# Tuning a minibinder against an antibiotic biosynthesis monooxygenase

The target was a protein from Flavobacteriales annotated as an antibiotic biosynthesis monooxygenase. Its binding site spanned helices, strands and loops, mixing aromatic and charged side chains.

Target sequence: MIVQTPSPPYYAVIFSSVRTEVSDDYIETDDHLMNIAKDIDGFYGMESARNELGIAVSYWRDLEAIDQWRHNADHGRAKVRAREEWYAAYKIRICKVEEDRGFVK

The starting design, a helical minibinder of 92 residues: SEEERKELKKMLKEAKKKLKKVKKRLKHEKGGKRAAKRLTIIYEFAEGLYENGQLGLARIFLEYLAYKLNGVKPPKKIAYAFDRAMDFQPSV

Folding the sequences together gives this model.
Amino acid sequence: MIVQTPSPPYYAVIFSSVRTEVSDDYIETDDHLMNIAKDIDGFYGMESARNELGIAVSYWRDLEAIDQWRHNADHGRAKVRAREEWYAAYKIRICKVEEDRGFVK
Amino acid sequence: SEEERKELKKMLKEAKKKLKKVKKRLKHEKGGKRAAKRLTIIYEFAEGLYENGQLGLARIFLEYLAYKLNGVKPPKKIAYAFDRAMDFQPSV
């Protein structure tokens, strides 16, 4: 599902990753994560898709909201272990969205 | 809610106990060391989310973990939510 955001500017965090183990493919009809995460301060939603390469893009009001989420969700032990055992590679890009355009048929 | 917090604390305790038992068994199995580390990662994310008041996200991790610790395939809704939540963790 395409995330609805306010008008720019806003921010996007792009998480591109390859995991150490293959994931099952399926089509999700419910957005259970979004229902739970909607109350995170400054969080607008997340789009994601994965086969071998996974790309997850989360949308945020500002850099402060991203930073607060990073600190509130970050536990160093889990993060270190995930880099060792869950992901073969990843890159995180924090971007300012200055303009957007959309279309719905 | 206070009810959800209490429920999740109990789930964390139960998951920790079961995880210890499963890890001991996995030490003696082929590929068990990797499996044990992956289960530990799920638990640690859930614990951190719980401690930081992210109760709904913690529940996603704990429900998924509970199925995995019992050797049962998680339902698609739970597995999908977990899969996306794993990529939602900052600085993974």

Each round made one mutation in the best binder so far, the current lead. All structures were predicted, and effects on binding were computed from them rather than measured.

## Round 1: lysine 37 to asparagine

With lysine 37 changed to asparagine, the binder's predicted hold on the target stayed about the same. In helix 2, the lysine had formed a salt bridge with the target's Glu85. Asparagine still touched that residue without the charge pairing, suggesting the bridge was dispensable. The lead kept lysine.

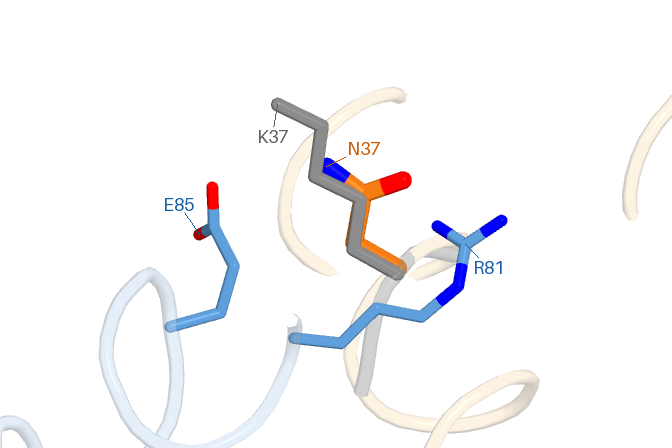
Lysine 37 (gray) to asparagine (orange), with the target's Arg81 and Glu85 (blue). Here and below, any dashes link polar atoms that lie close in one sampled model; the text follows the consensus of the predictions, so the two can differ.

## Round 2: tyrosine 80 to asparagine

According to the prediction, tyrosine 80 to asparagine made the binder no better or worse. Both side chains lay against the target's Tyr26 from helix 4, so the aromatic ring seemed to add little. Tyrosine stayed.

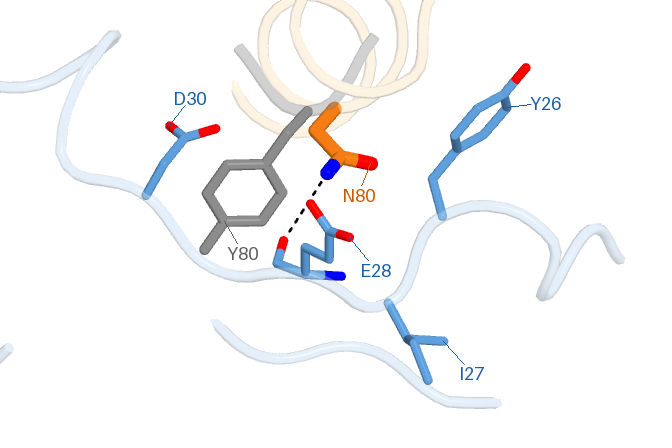
Tyrosine 80 to asparagine, with the target's Tyr26, Ile27, Glu28 and Asp30.

## Round 3: isoleucine 42 to tyrosine

Relative to the current lead, isoleucine 42 to tyrosine lowered predicted affinity. Either residue reached the target's Trp86 from helix 2, but with tyrosine present, the binder's Ile41 lost that tryptophan. The larger ring may have crowded a snug hydrophobic cluster, and it was dropped.

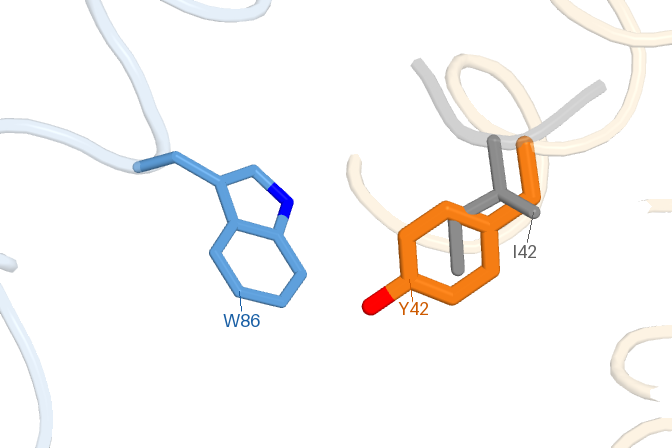
Isoleucine 42 to tyrosine, with the target's Trp86.

## Round 4: arginine 38 to valine

In this binder, arginine 38 to valine sharply reduced modelled binding. From helix 2, arginine had rested against the target's Glu21 and Trp86, formed a salt bridge with Glu21 and hydrogen-bonded to the Glu85 backbone. Short, nonpolar valine kept only Trp86. The binder's Arg34 picked up Glu85, apparently without making up the loss. Arginine was retained.

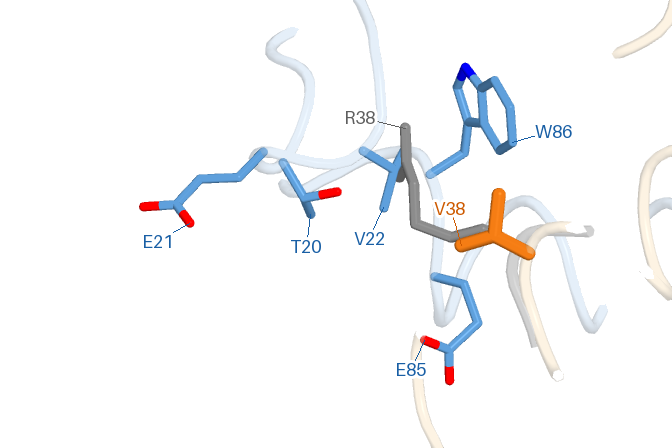
Arginine 38 to valine, with the target's Thr20, Glu21, Glu85 and Trp86.

## Round 5: leucine 57 to glutamate

Leucine 57 to glutamate was a predicted step back from the current lead. This helix 3 leucine had nestled against the target's Ile36 and Trp69, whereas glutamate only grazed Leu33, Ile36 and Ile40. Such an oily patch probably could not compensate a carboxylate for shedding its water. Leucine stayed.

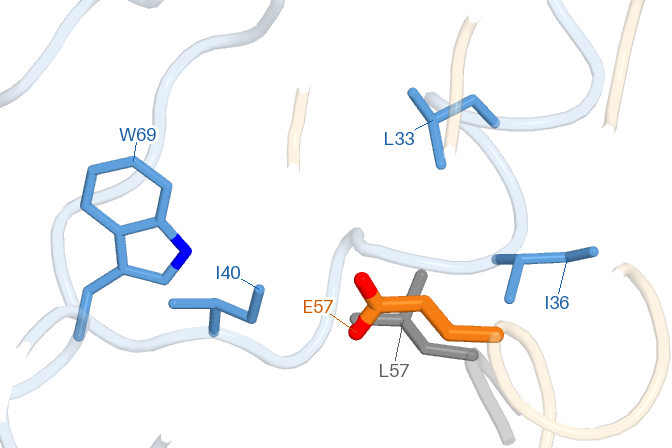
Leucine 57 to glutamate, with the target's Leu33, Ile36, Ile40 and Trp69.

## Round 6: aspartate 87 to glutamine

Once aspartate 87 became glutamine, the computed hold loosened. In helix 4, aspartate had formed salt bridges with the target's Arg19 and Arg50 and a hydrogen bond with its Tyr87. Neutral glutamine kept the contact with the target's Phe15 and added Ala56, but lost those polar links. The arginines likely needed a negative partner, and the lead kept it.

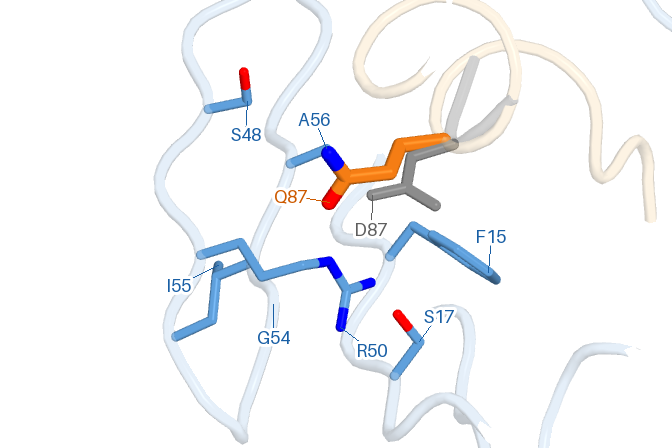
Aspartate 87 to glutamine, with the target's Phe15, Ser17, Arg50 and Ala56.

## Round 7: glutamate 51 to glutamine

The prediction left the binder about as good at holding the target after glutamate 51 to glutamine. Neither side chain made a lasting target contact from this helix 2 position, which plausibly explained the indifference to charge. The lead was unchanged.

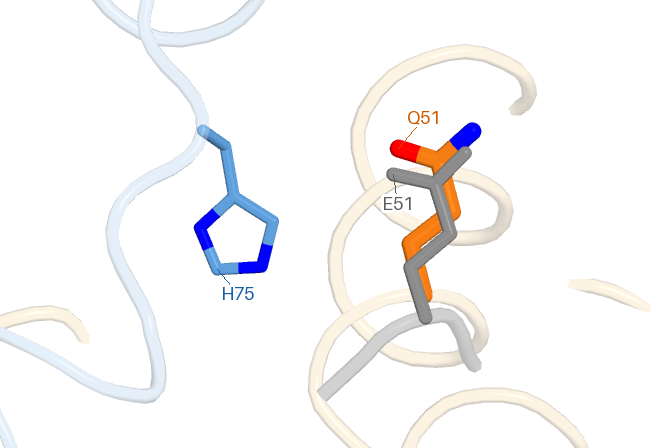
Glutamate 51 to glutamine, with the target's His75.

## Round 8: alanine 81 to valine

Alanine 81 to valine kept predicted affinity near the lead's level. Both residues met the target's His32 from helix 4. Small contacts came and went elsewhere, and the extra bulk seemed tolerated but unrewarded. Alanine remained.

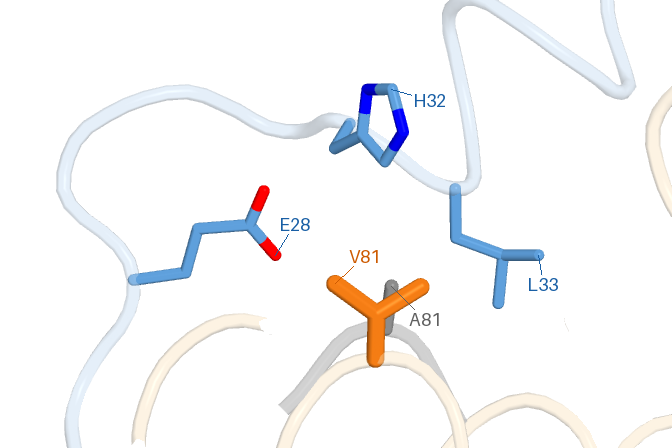
Alanine 81 to valine, with the target's Glu28, His32 and Leu33.

## Round 9: glutamate 44 to leucine

Glutamate 44 to leucine boosted modelled binding. The helix 2 glutamate had touched the target's Ala78 and formed a salt bridge with Arg81. Leucine gave up the bridge and lay against Arg77, Ala78 and Arg81. Arginine has a hydrocarbon stem beneath its charged tip, and covering those stems may have been worth more than pairing charges. This design became the current lead.

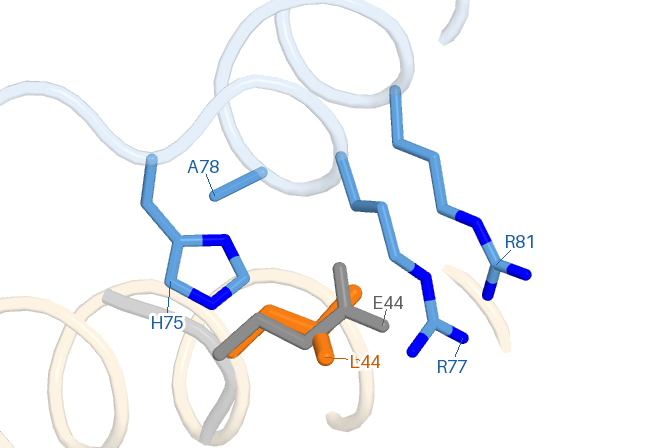
Glutamate 44 to leucine, with the target's Arg77, Ala78 and Arg81.

## Round 10: aspartate 83 to threonine

Against the new lead, aspartate 83 to threonine was a computed regression. This helix 4 residue had held the target's Arg19 through a salt bridge and a backbone hydrogen bond. Threonine merely brushed Arg19 and Arg50, again suggesting that this basic patch favored acidic partners. Aspartate stayed.

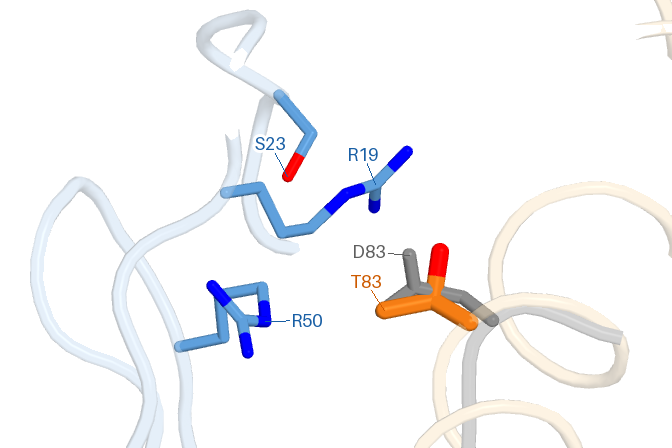
Aspartate 83 to threonine, with the target's Arg19, Ser23 and Arg50.

## Round 11: isoleucine 41 to proline

With isoleucine 41 changed to proline, the predicted grip held roughly steady. Isoleucine had contacted the target's Arg81, Ala82, Glu85 and Trp86 from helix 2, while proline kept just Arg81 and Ala82. New contacts from the binder's Arg38, Thr40 and Phe45 may have compensated. Proline usually strains a helix, so this tie deserved caution. The lead kept isoleucine.

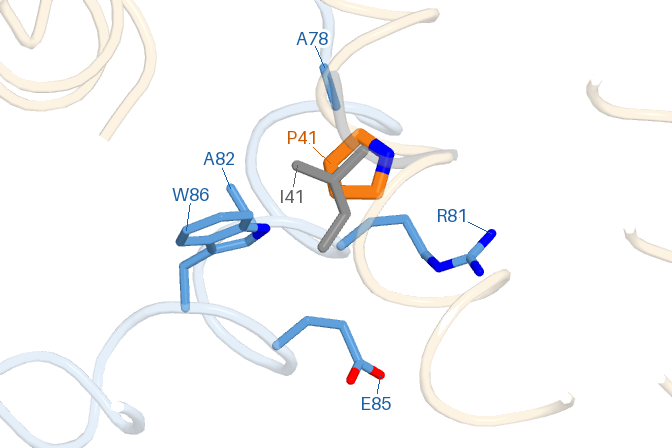
Isoleucine 41 to proline, with the target's Arg81, Ala82, Glu85 and Trp86.

## Round 12: serine 91 to lysine

According to the prediction, serine 91 to lysine made the binder better at holding the target. In the binder's tail, serine had touched the target's Lys79. Lysine instead reached its Phe15, Tyr87, Tyr90 and Ile92, while the binder's Phe45 and Val92 took up Lys79. No salt bridge appeared, so the gain probably came from laying a long side chain along a largely aromatic surface. The mutation joined Leu44 in the current lead.

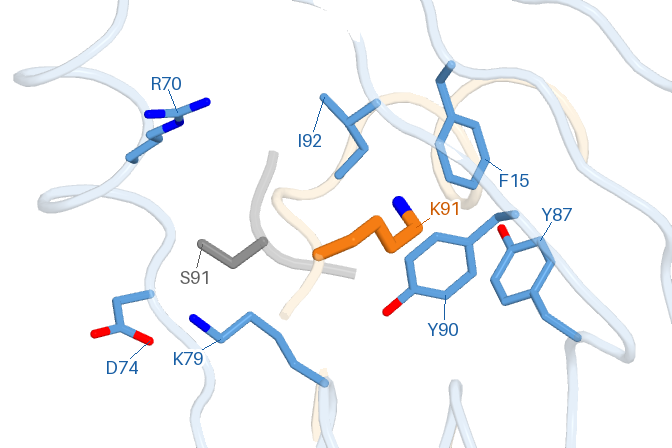
Serine 91 to lysine, with the target's Phe15, Lys79, Tyr87, Tyr90 and Ile92.

## Round 13: glutamine 89 to methionine

Compared with that lead, glutamine 89 to methionine lowered expected affinity. The tail glutamine had hydrogen-bonded to the target's His75. Methionine leaned on Trp69 and Ala73 instead, and the binder's Val92 lost its contacts. The hydrogen bond may have helped position the tail, and glutamine was kept.

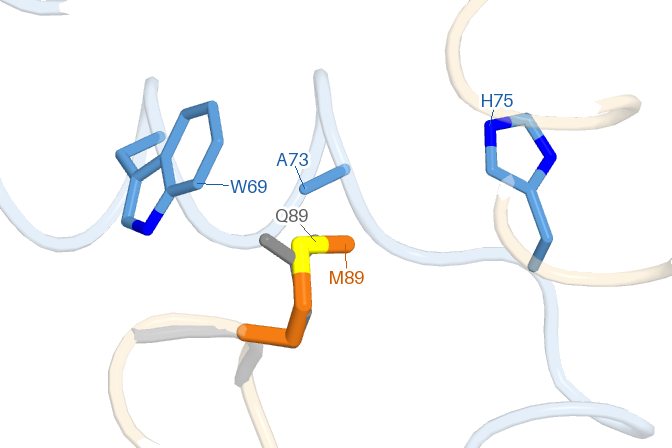
Glutamine 89 to methionine, with the target's Trp69, Ala73 and His75.

## Round 14: proline 90 to methionine

Proline 90 to methionine greatly reduced predicted binding. Proline had seated the tail against the target's Trp69, Arg70 and Ala73. Methionine moved to the target's Phe15, Lys79, Arg83, Tyr87 and Tyr90, partly the surface used by the binder's Lys91, and the binder's Leu44 lost its packing. The rigid ring had likely set the tail's path. Proline stayed.

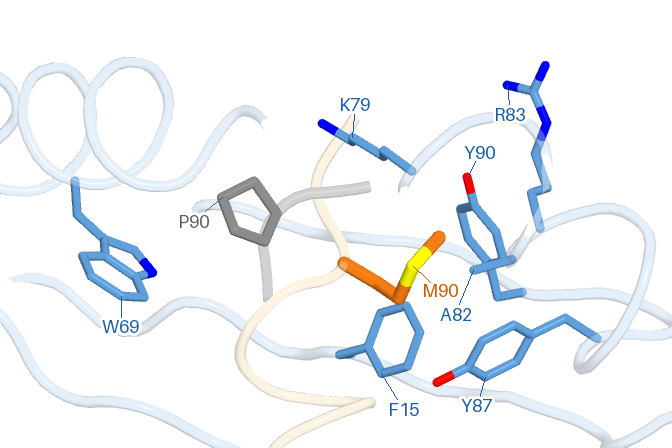
Proline 90 to methionine, with the target's Phe15, Trp69, Lys79, Arg83, Tyr87 and Tyr90.

## Round 15: tyrosine 80 to asparagine

Tried on the updated lead, tyrosine 80 to asparagine brought no clear predicted change. Tyrosine now touched the target's Glu28, and asparagine touched Ile27. As in round 2, the binder's Arg84 lost its salt bridge to the target's Asp31 without evident cost. The shifting partners suggested a loose edge of the interface, and tyrosine remained.

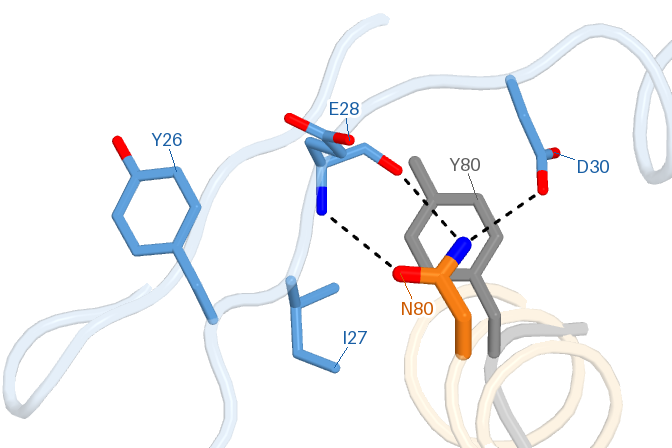
Tyrosine 80 to asparagine, with the target's Tyr26, Ile27, Glu28 and Asp30.

## Round 16: asparagine 52 to leucine

When asparagine 52 became leucine, the modelled hold loosened markedly. At the end of helix 2, asparagine had hydrogen-bonded to the backbone of the target's Asn72. Leucine is similar in size and kept touching Asn72, but could not make that bond, which probably acted as an anchor. The mutation was discarded.

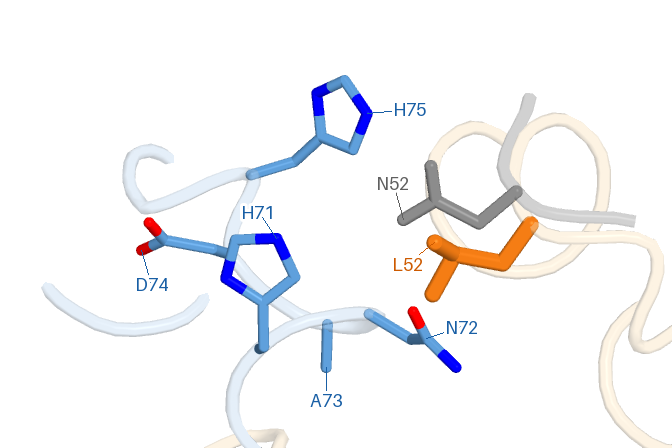
Asparagine 52 to leucine, with the target's His71, Asn72 and Ala73.

## Round 17: methionine 86 to glutamine

The prediction made the binder far worse at holding the target after methionine 86 to glutamine. In helix 4, methionine had rested on the target's Trp86. Glutamine added hydrogen bonds to the target's Arg19, Trp86 and Tyr87, but the binder shifted and its Arg34, Lys37 and Ile41 lost contacts. The new bonds apparently did not repay the disturbed fit, so methionine stayed.

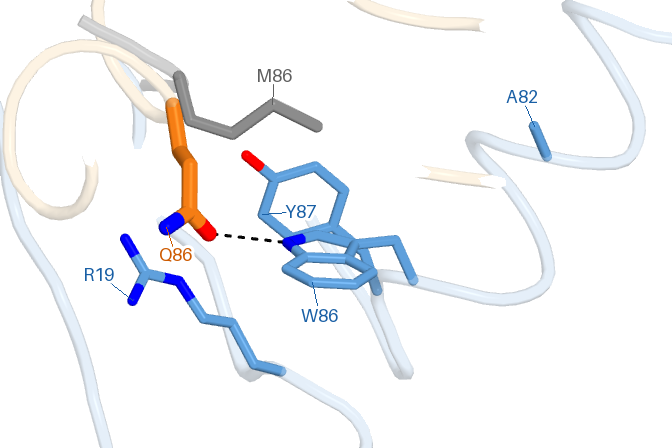
Methionine 86 to glutamine, with the target's Arg19, Trp86 and Tyr87.

## What the target wanted

The best design came from round 12 and combined glutamate 44 to leucine with serine 91 to lysine. Its predicted binding was far better than the starting design's, and its interface was modelled with confidence.

Final sequence: SEEERKELKKMLKEAKKKLKKVKKRLKHEKGGKRAAKRLTIIYLFAEGLYENGQLGLARIFLEYLAYKLNGVKPPKKIAYAFDRAMDFQPKV

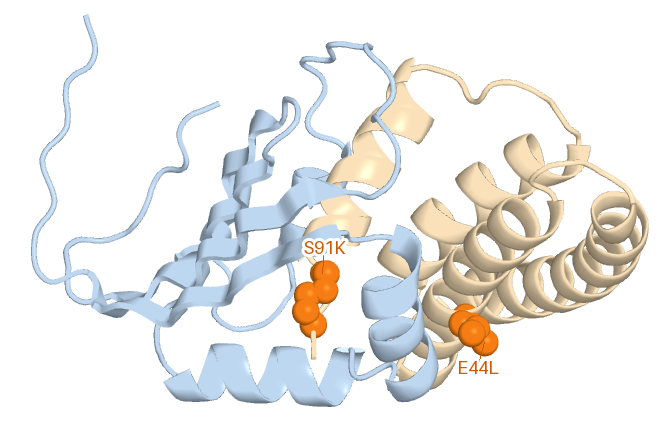
The final complex, with the target in pale blue, the binder in pale orange and the mutated side chains as orange spheres.

The predictions favored nonpolar binder residues over the target's greasy surfaces: Ile42 and Met86 on Trp86, Leu57 on Ile36 and Trp69, and Leu44 along the stems of Arg77 and Arg81. The binder's Phe88 also sat in a broad hydrophobic patch, though it was never varied.

The favored polar anchors were specific: the binder's Arg38 for the target's Glu21, Asp83 and Asp87 for its Arg19 and Arg50 patch, and Asn52 for its Asn72 backbone. In the tail, the models preferred hydrogen-bonding Gln89, rigid Pro90 and long Lys91. Binder positions 37, 41, 51, 80 and 81 tolerated the substitutions tried.

The predictions argued against removing those anchors, putting charge or polarity at binder positions 57 and 86, crowding the target's Trp86 with a ring, or replacing the tail's proline.